The target is an anti-sigma factor from Nocardia: MESRSLCGRVALRVPADVGQLAMLRALTETVMLTADFTIDVVIDVRVALDEVATTLIAAAVPTASIECEFHFDEQRVRVSAAAVTGSDAGLIEHSFGWHFVETLTDSIAVSSADFDAVKSGYPVVVEFTRLRGGNDEG

The starting binder is a nanobody, numbered sequentially along its chain: EVQLVESGGGLVQPGGSLTLSCAASGFTSNIIRTAWYRQAPGKKRELVAFITVDGYIYYMDSVKGRFTISRDNAKNSVYLQMNSLRAEDTAVYYCAADTRGRALPSWGQGTLVTVSS

Co-folded model of the target and the binder:
Amino acid sequence: MESRSLCGRVALRVPADVGQLAMLRALTETVMLTADFTIDVVIDVRVALDEVATTLIAAAVPTASIECEFHFDEQRVRVSAAAVTGSDAGLIEHSFGWHFVETLTDSIAVSSADFDAVKSGYPVVVEFTRLRGGNDEG
Amino acid sequence: EVQLVESGGGLVQPGGSLTLSCAASGFTSNIIRTAWYRQAPGKKRELVAFITVDGYIYYMDSVKGRFTISRDNAKNSVYLQMNSLRAEDTAVYYCAADTRGRALPSWGQGTLVTVSS
């Protein structure tokens, strides 16, 4: 019935600045609700991305951008967030913020490349997934 | 470079109220988000609420409508007003600040809240 509207991809790139978090939250809600995710899943994904994006914005090199991508299908949404950071992102996996995001998502991973002299920092990508979840069927 | 000190914890009866304070010092202009976490004995630390420098506020479901987070920029302080307290709110409450230039947040030492008859 709505399988075509349930599949899609949205990408955005904004300055790595706290002032952009409001746009990220609004776009997350819009994308997720348009793709017919339940409100509980929309809230969890929004909170997860806000935590991930806040971490990346805090660590980002000056003038960096944050690149976010939503890829969704009938079963799940996959969200990635990427930025060039001033420090190795390996410690992120040990933070309480990371463990909090783990409770909201079905998978989460971080990868970082070695220092990139052209970009003057460490390219980091955080990716998480969340299943659509079941309907409330008594 | 940012130091956080929590205060306001204590013993309170079910249905009671407490106000927690998180006072920040040091390079506080770099703070982009302040959060309250809590950890009950034997459980993982969980996010309770946060407020961003641009004024966005989040609450976990179980505290929504009962807890209010607020910020006083002049005092470099963030508050958590806790009303209608329940036994399950018993935990050590931690303040955390995300700051520009650091991948990990700064943490306070925690303040204990005990809700019991």
């Amino acid at each position: 019935m709505e399988s075509r509207s349930l599949c899609g991809r949205v990408a955005l790139r904004v300055p790595a600045d706290v002032g952009q978090l409001a746009m990220l939250r609004a776009l997350t809600e819009t994308v997720m609700l348009t793709a017919d995710f339940t409100i509980d899943v929309v809230i969890d994904v929004r909170v997860a991305l806000d935590e991930v994006a806040t971490t990346l914005i805090a660590a980002a090199v000056p003038t960096a951008s944050i690149e976010c991508e939503f890829h969704f299908d009938e079963q799940r949404v996959r969200v990635s967030a990427a930025a060039v950071t001033g420090s190795d992102a390996g410690l992120i996996e040990h933070s309480f913020g990371w463990h909090f995001v783990e409770t909201l998502t079905d998978s989460i991973a971080v990868s970082s490349a070695d220092f990139d002299a052209v970009k003057s920092g460490y390219p980091v990508v955080v990716e998480f997934t969340r299943l659509r979840g079941g309907n409330d069927e008594g | 470079e940012v130091q956080l000190v929590e205060s306001g914890g204590g013993l309170v009866q079910p249905g009671g109220s407490l106000t927690l304070s998180c006072a920040a010092s040091g390079f506080t202009s770099n703070i982009i988000r302040t959060a309250w976490y809590r950890q009950a004995p034997g459980k993982k630390r969980e996010l309770v609420a946060f407020i961003t420098v641009d004024g966005y506020i989040y609450y976990m479901d179980s505290v929504k409508g009962r807890f209010t987070i607020s910020r006083d920029n002049a005092k470099n302080s963030v508050y958590l007003q806790m009303n209608s307290l329940r036994a399950e709110d018993t935990a050590v409450y931690y303040c955390a600040a995300d700051t520009r230039g650091r991948a990990l947040p700064s943490w306070g030492q925690g303040t204990l809240v005990t809700v019991s008859s």

Every structure and binding change here is a computational prediction, not a measurement.

Problem: What does the substitution I32L do in the binder's CDR1 loop?

Solution: Predicted affinity decreases. I32 rests against target V18, T54 and A58, whereas the leucine variant cannot be placed reliably, leaving the cause unclear. The starting design remains the template, the best design so far, on which each round builds.

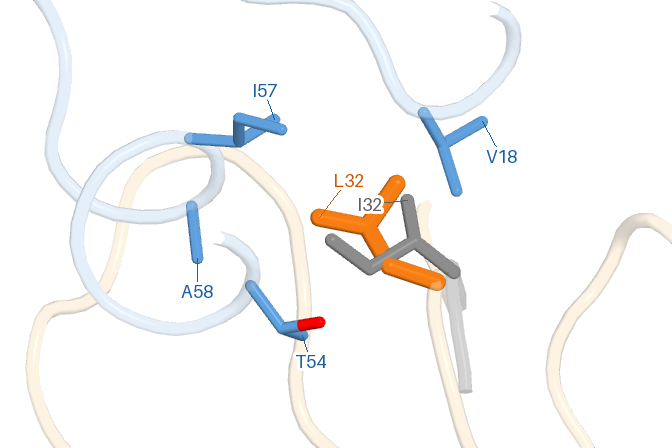
I32L, with the old side chain in gray, the new one in orange, and target V18, T54, I57 and A58 in blue. These views use one predicted model apiece and draw its polar contacts as dashes; a bond that most other predictions lack is treated as absent in the text.

Problem: How does D54I, in CDR2, fare?

Solution: It ranks lower and is dropped. Binder D54 forms a salt bridge with target R25, which uncharged isoleucine cannot do. That loss is the likely cause, although the variant has no dependable pose to inspect.

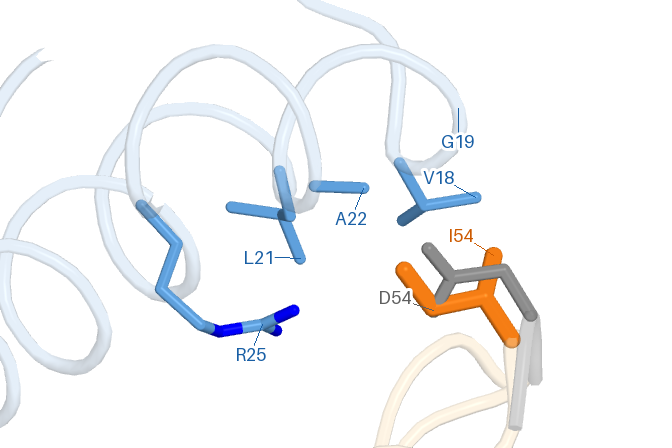
D54I beside target V18, A22 and R25.

Problem: What follows from L104N in CDR3?

Solution: The modelled interaction gets much weaker. Binder L104 lies against target L91, while the asparagine variant's placement is uncertain. A polar amide probably suits this hydrophobic neighbor poorly, and leucine stays.

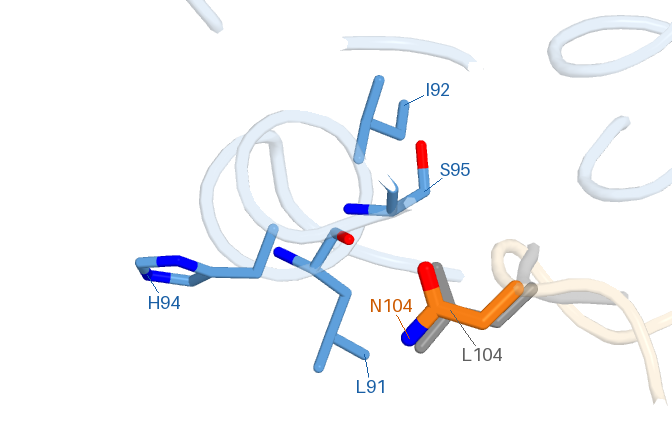
L104N near target L91, I92 and S95.

Problem: Where does Y56E, in CDR2, rank?

Solution: It ranks lower than the template. The binder's Y56 ring leans on target R25. Glutamate could in principle pair with that arginine, but no trustworthy pose emerges, suggesting that opposite charge does not replace the ring's broad surface.

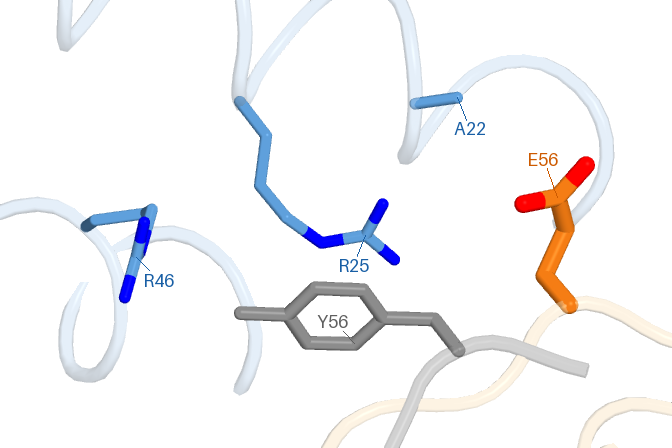
Y56E with target A22, R25 and R46.

Problem: What happens with D98T in CDR3?

Solution: Predicted affinity increases greatly, and this design becomes the template. Both aspartate and threonine sit against target T54, so the contacts alone do not explain the gain. One possibility is that threonine fills similar space without burying a negative charge near target E51.

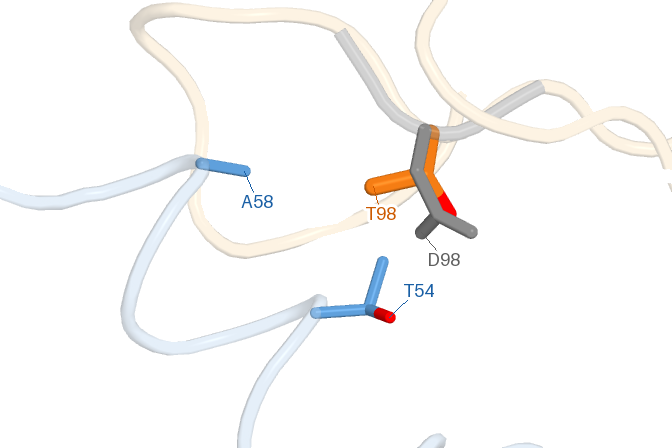
D98T beside target T54 and A58.

Problem: How does the design respond to F50M in CDR2?

Solution: It ranks far lower, so phenylalanine stays. Binder F50 only grazes target D50, and methionine grazes target D50 and E51. Such faint contacts hardly account for the loss; perhaps the rigid ring supports neighboring binder side chains.

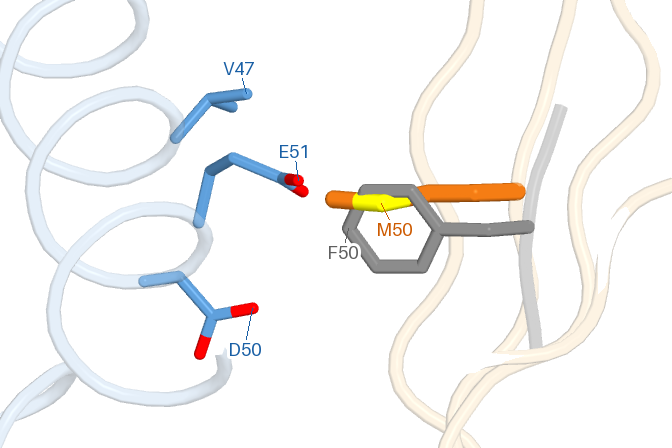
F50M near target V47, D50 and E51.

Problem: What is the effect of R100K in CDR3?

Solution: Predicted affinity is essentially unchanged, and the template keeps arginine. Binder R100 brushes target D17, V18 and A58, while lysine brushes only A58. With the positive charge preserved, those glancing contacts seem to matter little.

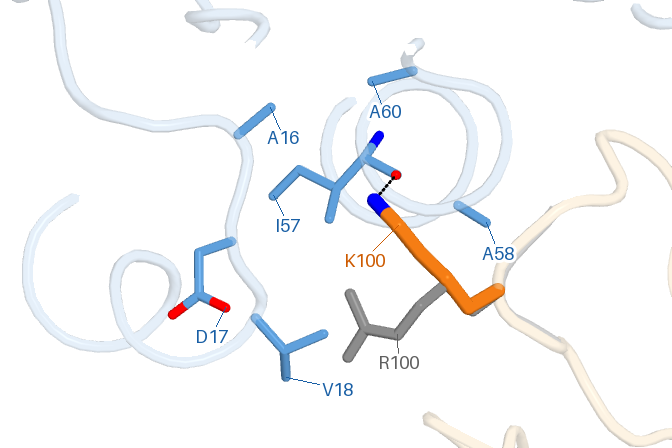
R100K with target D17, V18 and A58.

Problem: How does T98Y, in CDR3, compare with the template?

Solution: The modelled interaction becomes far weaker. Binder T98 packs against target T54, whereas tyrosine hydrogen-bonds to target E51. The new bond apparently cannot pay for fitting a bulky ring where a compact residue sat. T98 is retained.

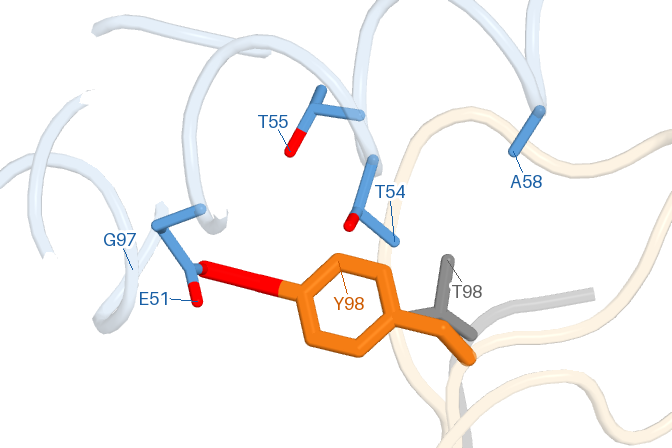
T98Y among target E51, T54, T55 and A58.

Problem: What does R102Q do in CDR3?

Solution: It ranks about level and is not adopted. Arginine and glutamine both skim target A58 and A59, so the binder's positive charge here appears dispensable.

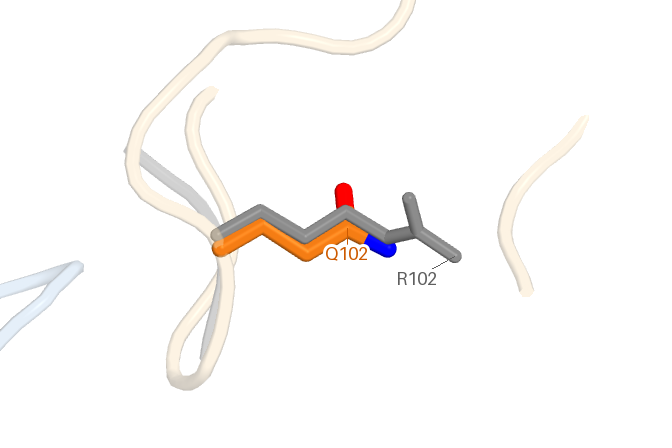
R102Q, with no target residue close enough to be drawn.

Problem: What comes of G101L in CDR3?

Solution: Predicted affinity decreases sharply, and glycine stays. Binder G101 makes a backbone-to-backbone hydrogen bond with target A58, while the leucine variant finds no reliable placement. Lacking a side chain, glycine probably permits a close approach or a loop bend that leucine obstructs.

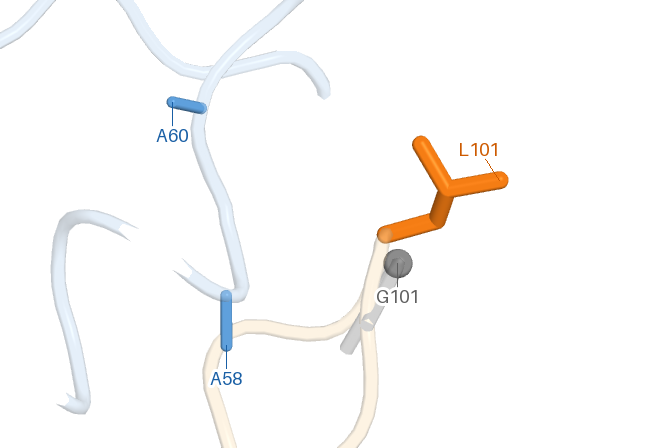
G101L beside target A58 and A60.

Problem: How does Y58F fare in CDR2?

Solution: The modelled interaction gets weaker, so tyrosine is kept. Either ring lies against target V47 and F100, and the variant even adds contacts, from binder M60 to target F100 and binder L104 to target S95. The hydroxyl seems useful, though the contacts do not show why.

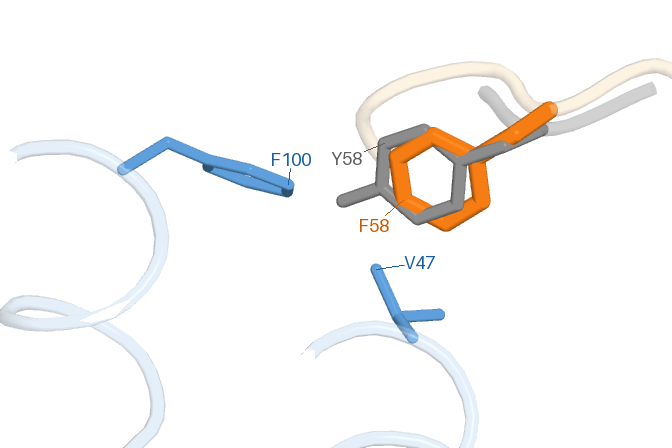
Y58F with target V47 and F100.

Problem: Where does T99Q, in CDR3, place the design?

Solution: It ranks lower and is set aside. Both residues make only slight contact with target A58, and in the variant binder R100 gains hydrogen bonds to the backbone of target I57 and A60. The loss is unexplained, but it shows that extra bonds need not improve a design.

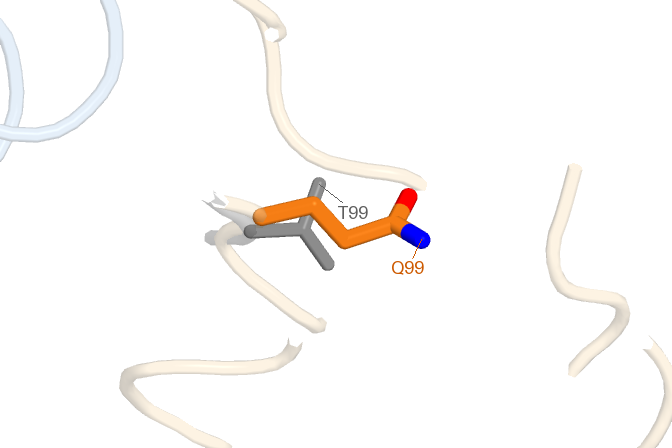
T99Q, with no target residue within drawing range.

Problem: What results from Y56S in CDR2?

Solution: Predicted affinity decreases steeply, and the template stands. Tyrosine's packing against target R25 disappears, serine holds no stable contact, and the binder shifts. Binder R33 gains a hydrogen bond to target T54, and binder Y37 bonds to target E51 and meets target F100. However, binder I32 leaves target T54 and binder V53 leaves target V18. The ring may therefore help set the whole binder's orientation.

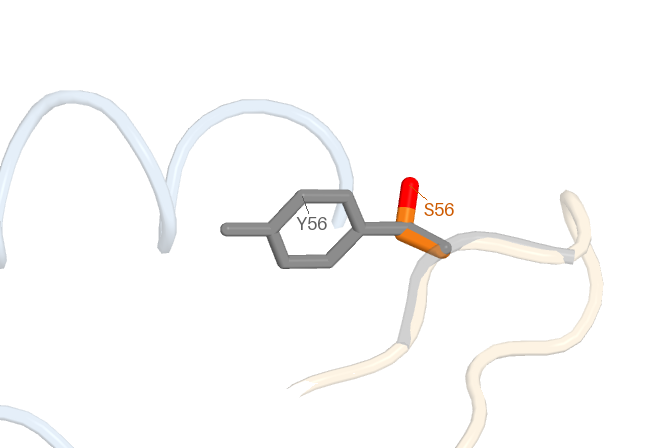
Y56S, with the old binder laid onto the new pose and no target residue close enough to be drawn.

Problem: What does T52S do in CDR2?

Solution: The modelled interaction gets much stronger, and the template now carries D98T+T52S. Threonine lightly touches target R25, and serine lightly touches both R25 and target D50. That small difference does not explain so large a gain, though removing a methyl group may let the loop settle closer.

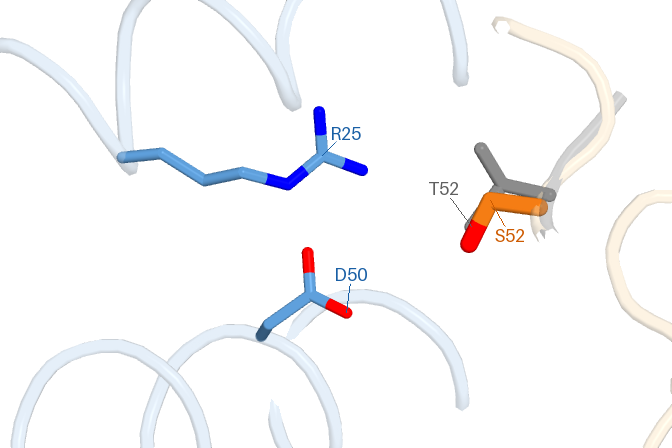
T52S beside target R25 and D50.

Problem: How does R102S, in CDR3, affect this template?

Solution: Predicted affinity holds steady, and arginine stays. Binder R102 now shares a backbone hydrogen bond with target A58, and serine preserves it, as expected for a bond that uses no side-chain atoms.

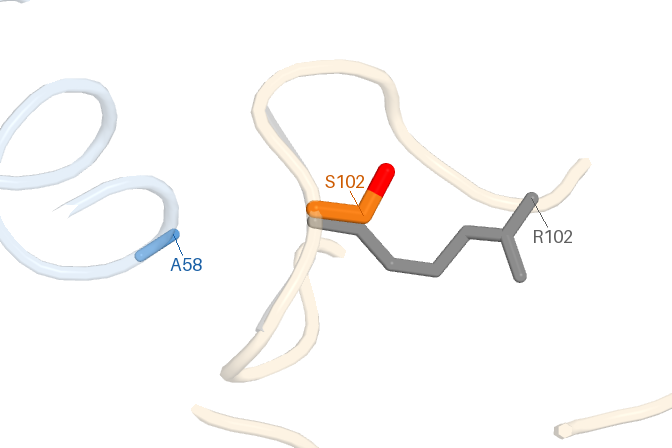
R102S next to target A58.

Problem: What does R102Q do with S52 in place?

Solution: The ranking hardly moves, and the template is unchanged. Glutamine keeps the same main-chain bond to target A58 that arginine makes. This binder position seems to contribute through its backbone.

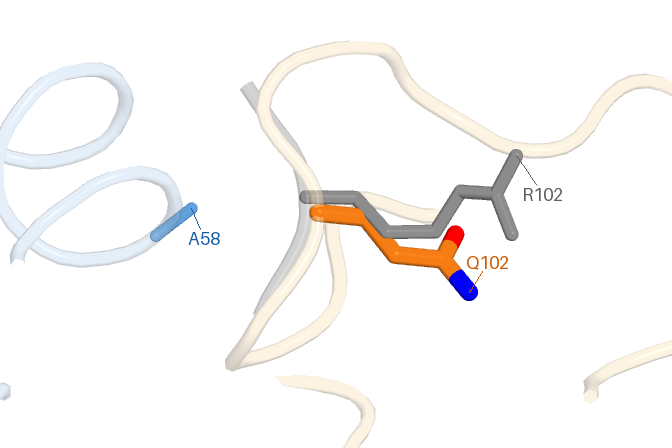
R102Q next to target A58.

Problem: How does Y56D fare in CDR2?

Solution: It ranks far lower and is discarded. Binder Y56 now rests on target R25 and D50, while the aspartate variant cannot be positioned with confidence. Repulsion from D50 may contribute, but the loss of the ring is what glutamate, serine and aspartate have in common.

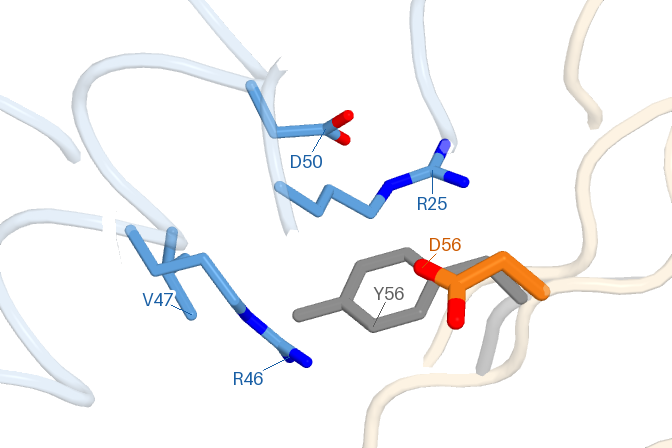
Y56D among target R25, R46, V47 and D50.

Problem: What does I32L, in CDR1, do on the D98T+T52S template?

Solution: The modelled interaction is about as strong as before, and isoleucine is kept. Leucine retains the packing against target V18 and A58 but loses target T54. The same substitution ranks lower on the starting design, so an improved interface elsewhere may make this position more forgiving.

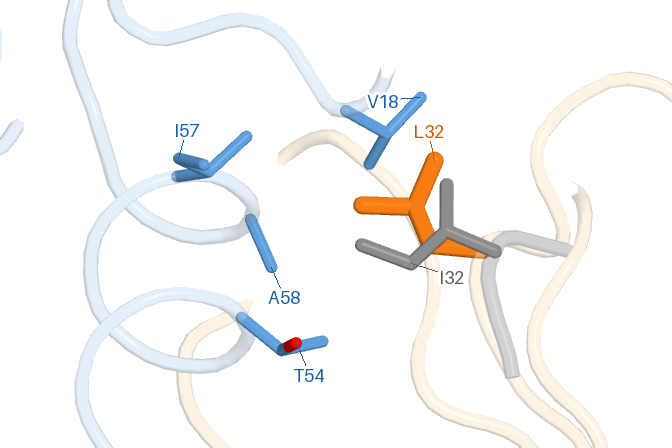
I32L with target V18, T54, I57 and A58.

The best design overall is D98T+T52S, which ranks far higher than the start and has a confidently predicted interface: EVQLVESGGGLVQPGGSLTLSCAASGFTSNIIRTAWYRQAPGKKRELVAFISVDGYIYYMDSVKGRFTISRDNAKNSVYLQMNSLRAEDTAVYYCAATTRGRALPSWGQGTLVTVSS

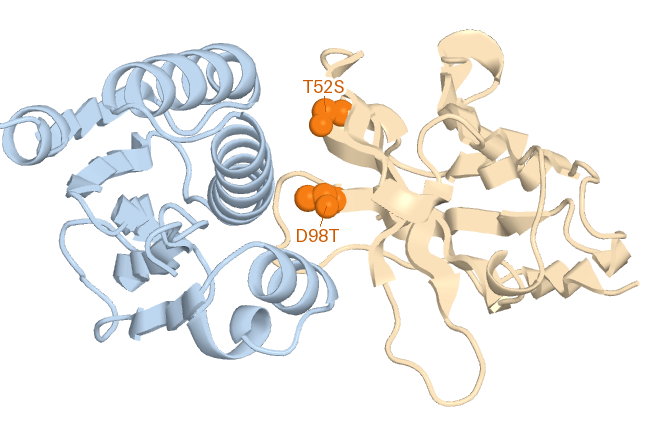
The final complex, with the target in pale blue, the binder in pale orange and the D98T+T52S side chains as orange spheres.

Against this target, the predictions favor a binder that combines charge pairing with broad hydrophobic contact. Acidic binder D54 pairs with target R25, and basic binder R33 with target D50 and E51. Aromatic rings in CDR2 cover the adjoining helical surface: Y56 on target R25 and D50, F50 on target V47, and Y58 on target V47 and F100. Aliphatic binder I32 and V53 meet target V18, and binder L104 meets target L91. The framework also takes part, though it goes untested, with Y37, R45 and W107 against target F96 and L47 against target F100.

The predicted gains come from small, neutral, polar side chains, serine at binder position 52 and threonine at 98. Binder positions 101 and 102 hold target A58 through the backbone, with glycine favored at 101 and arginine, glutamine or serine acceptable at 102. The predictions disfavor removing the binder's rings at 50 or 56, the hydroxyl at 58 or the acid at 54, as well as adding bulk at 98, 99 or 101 or making 104 polar.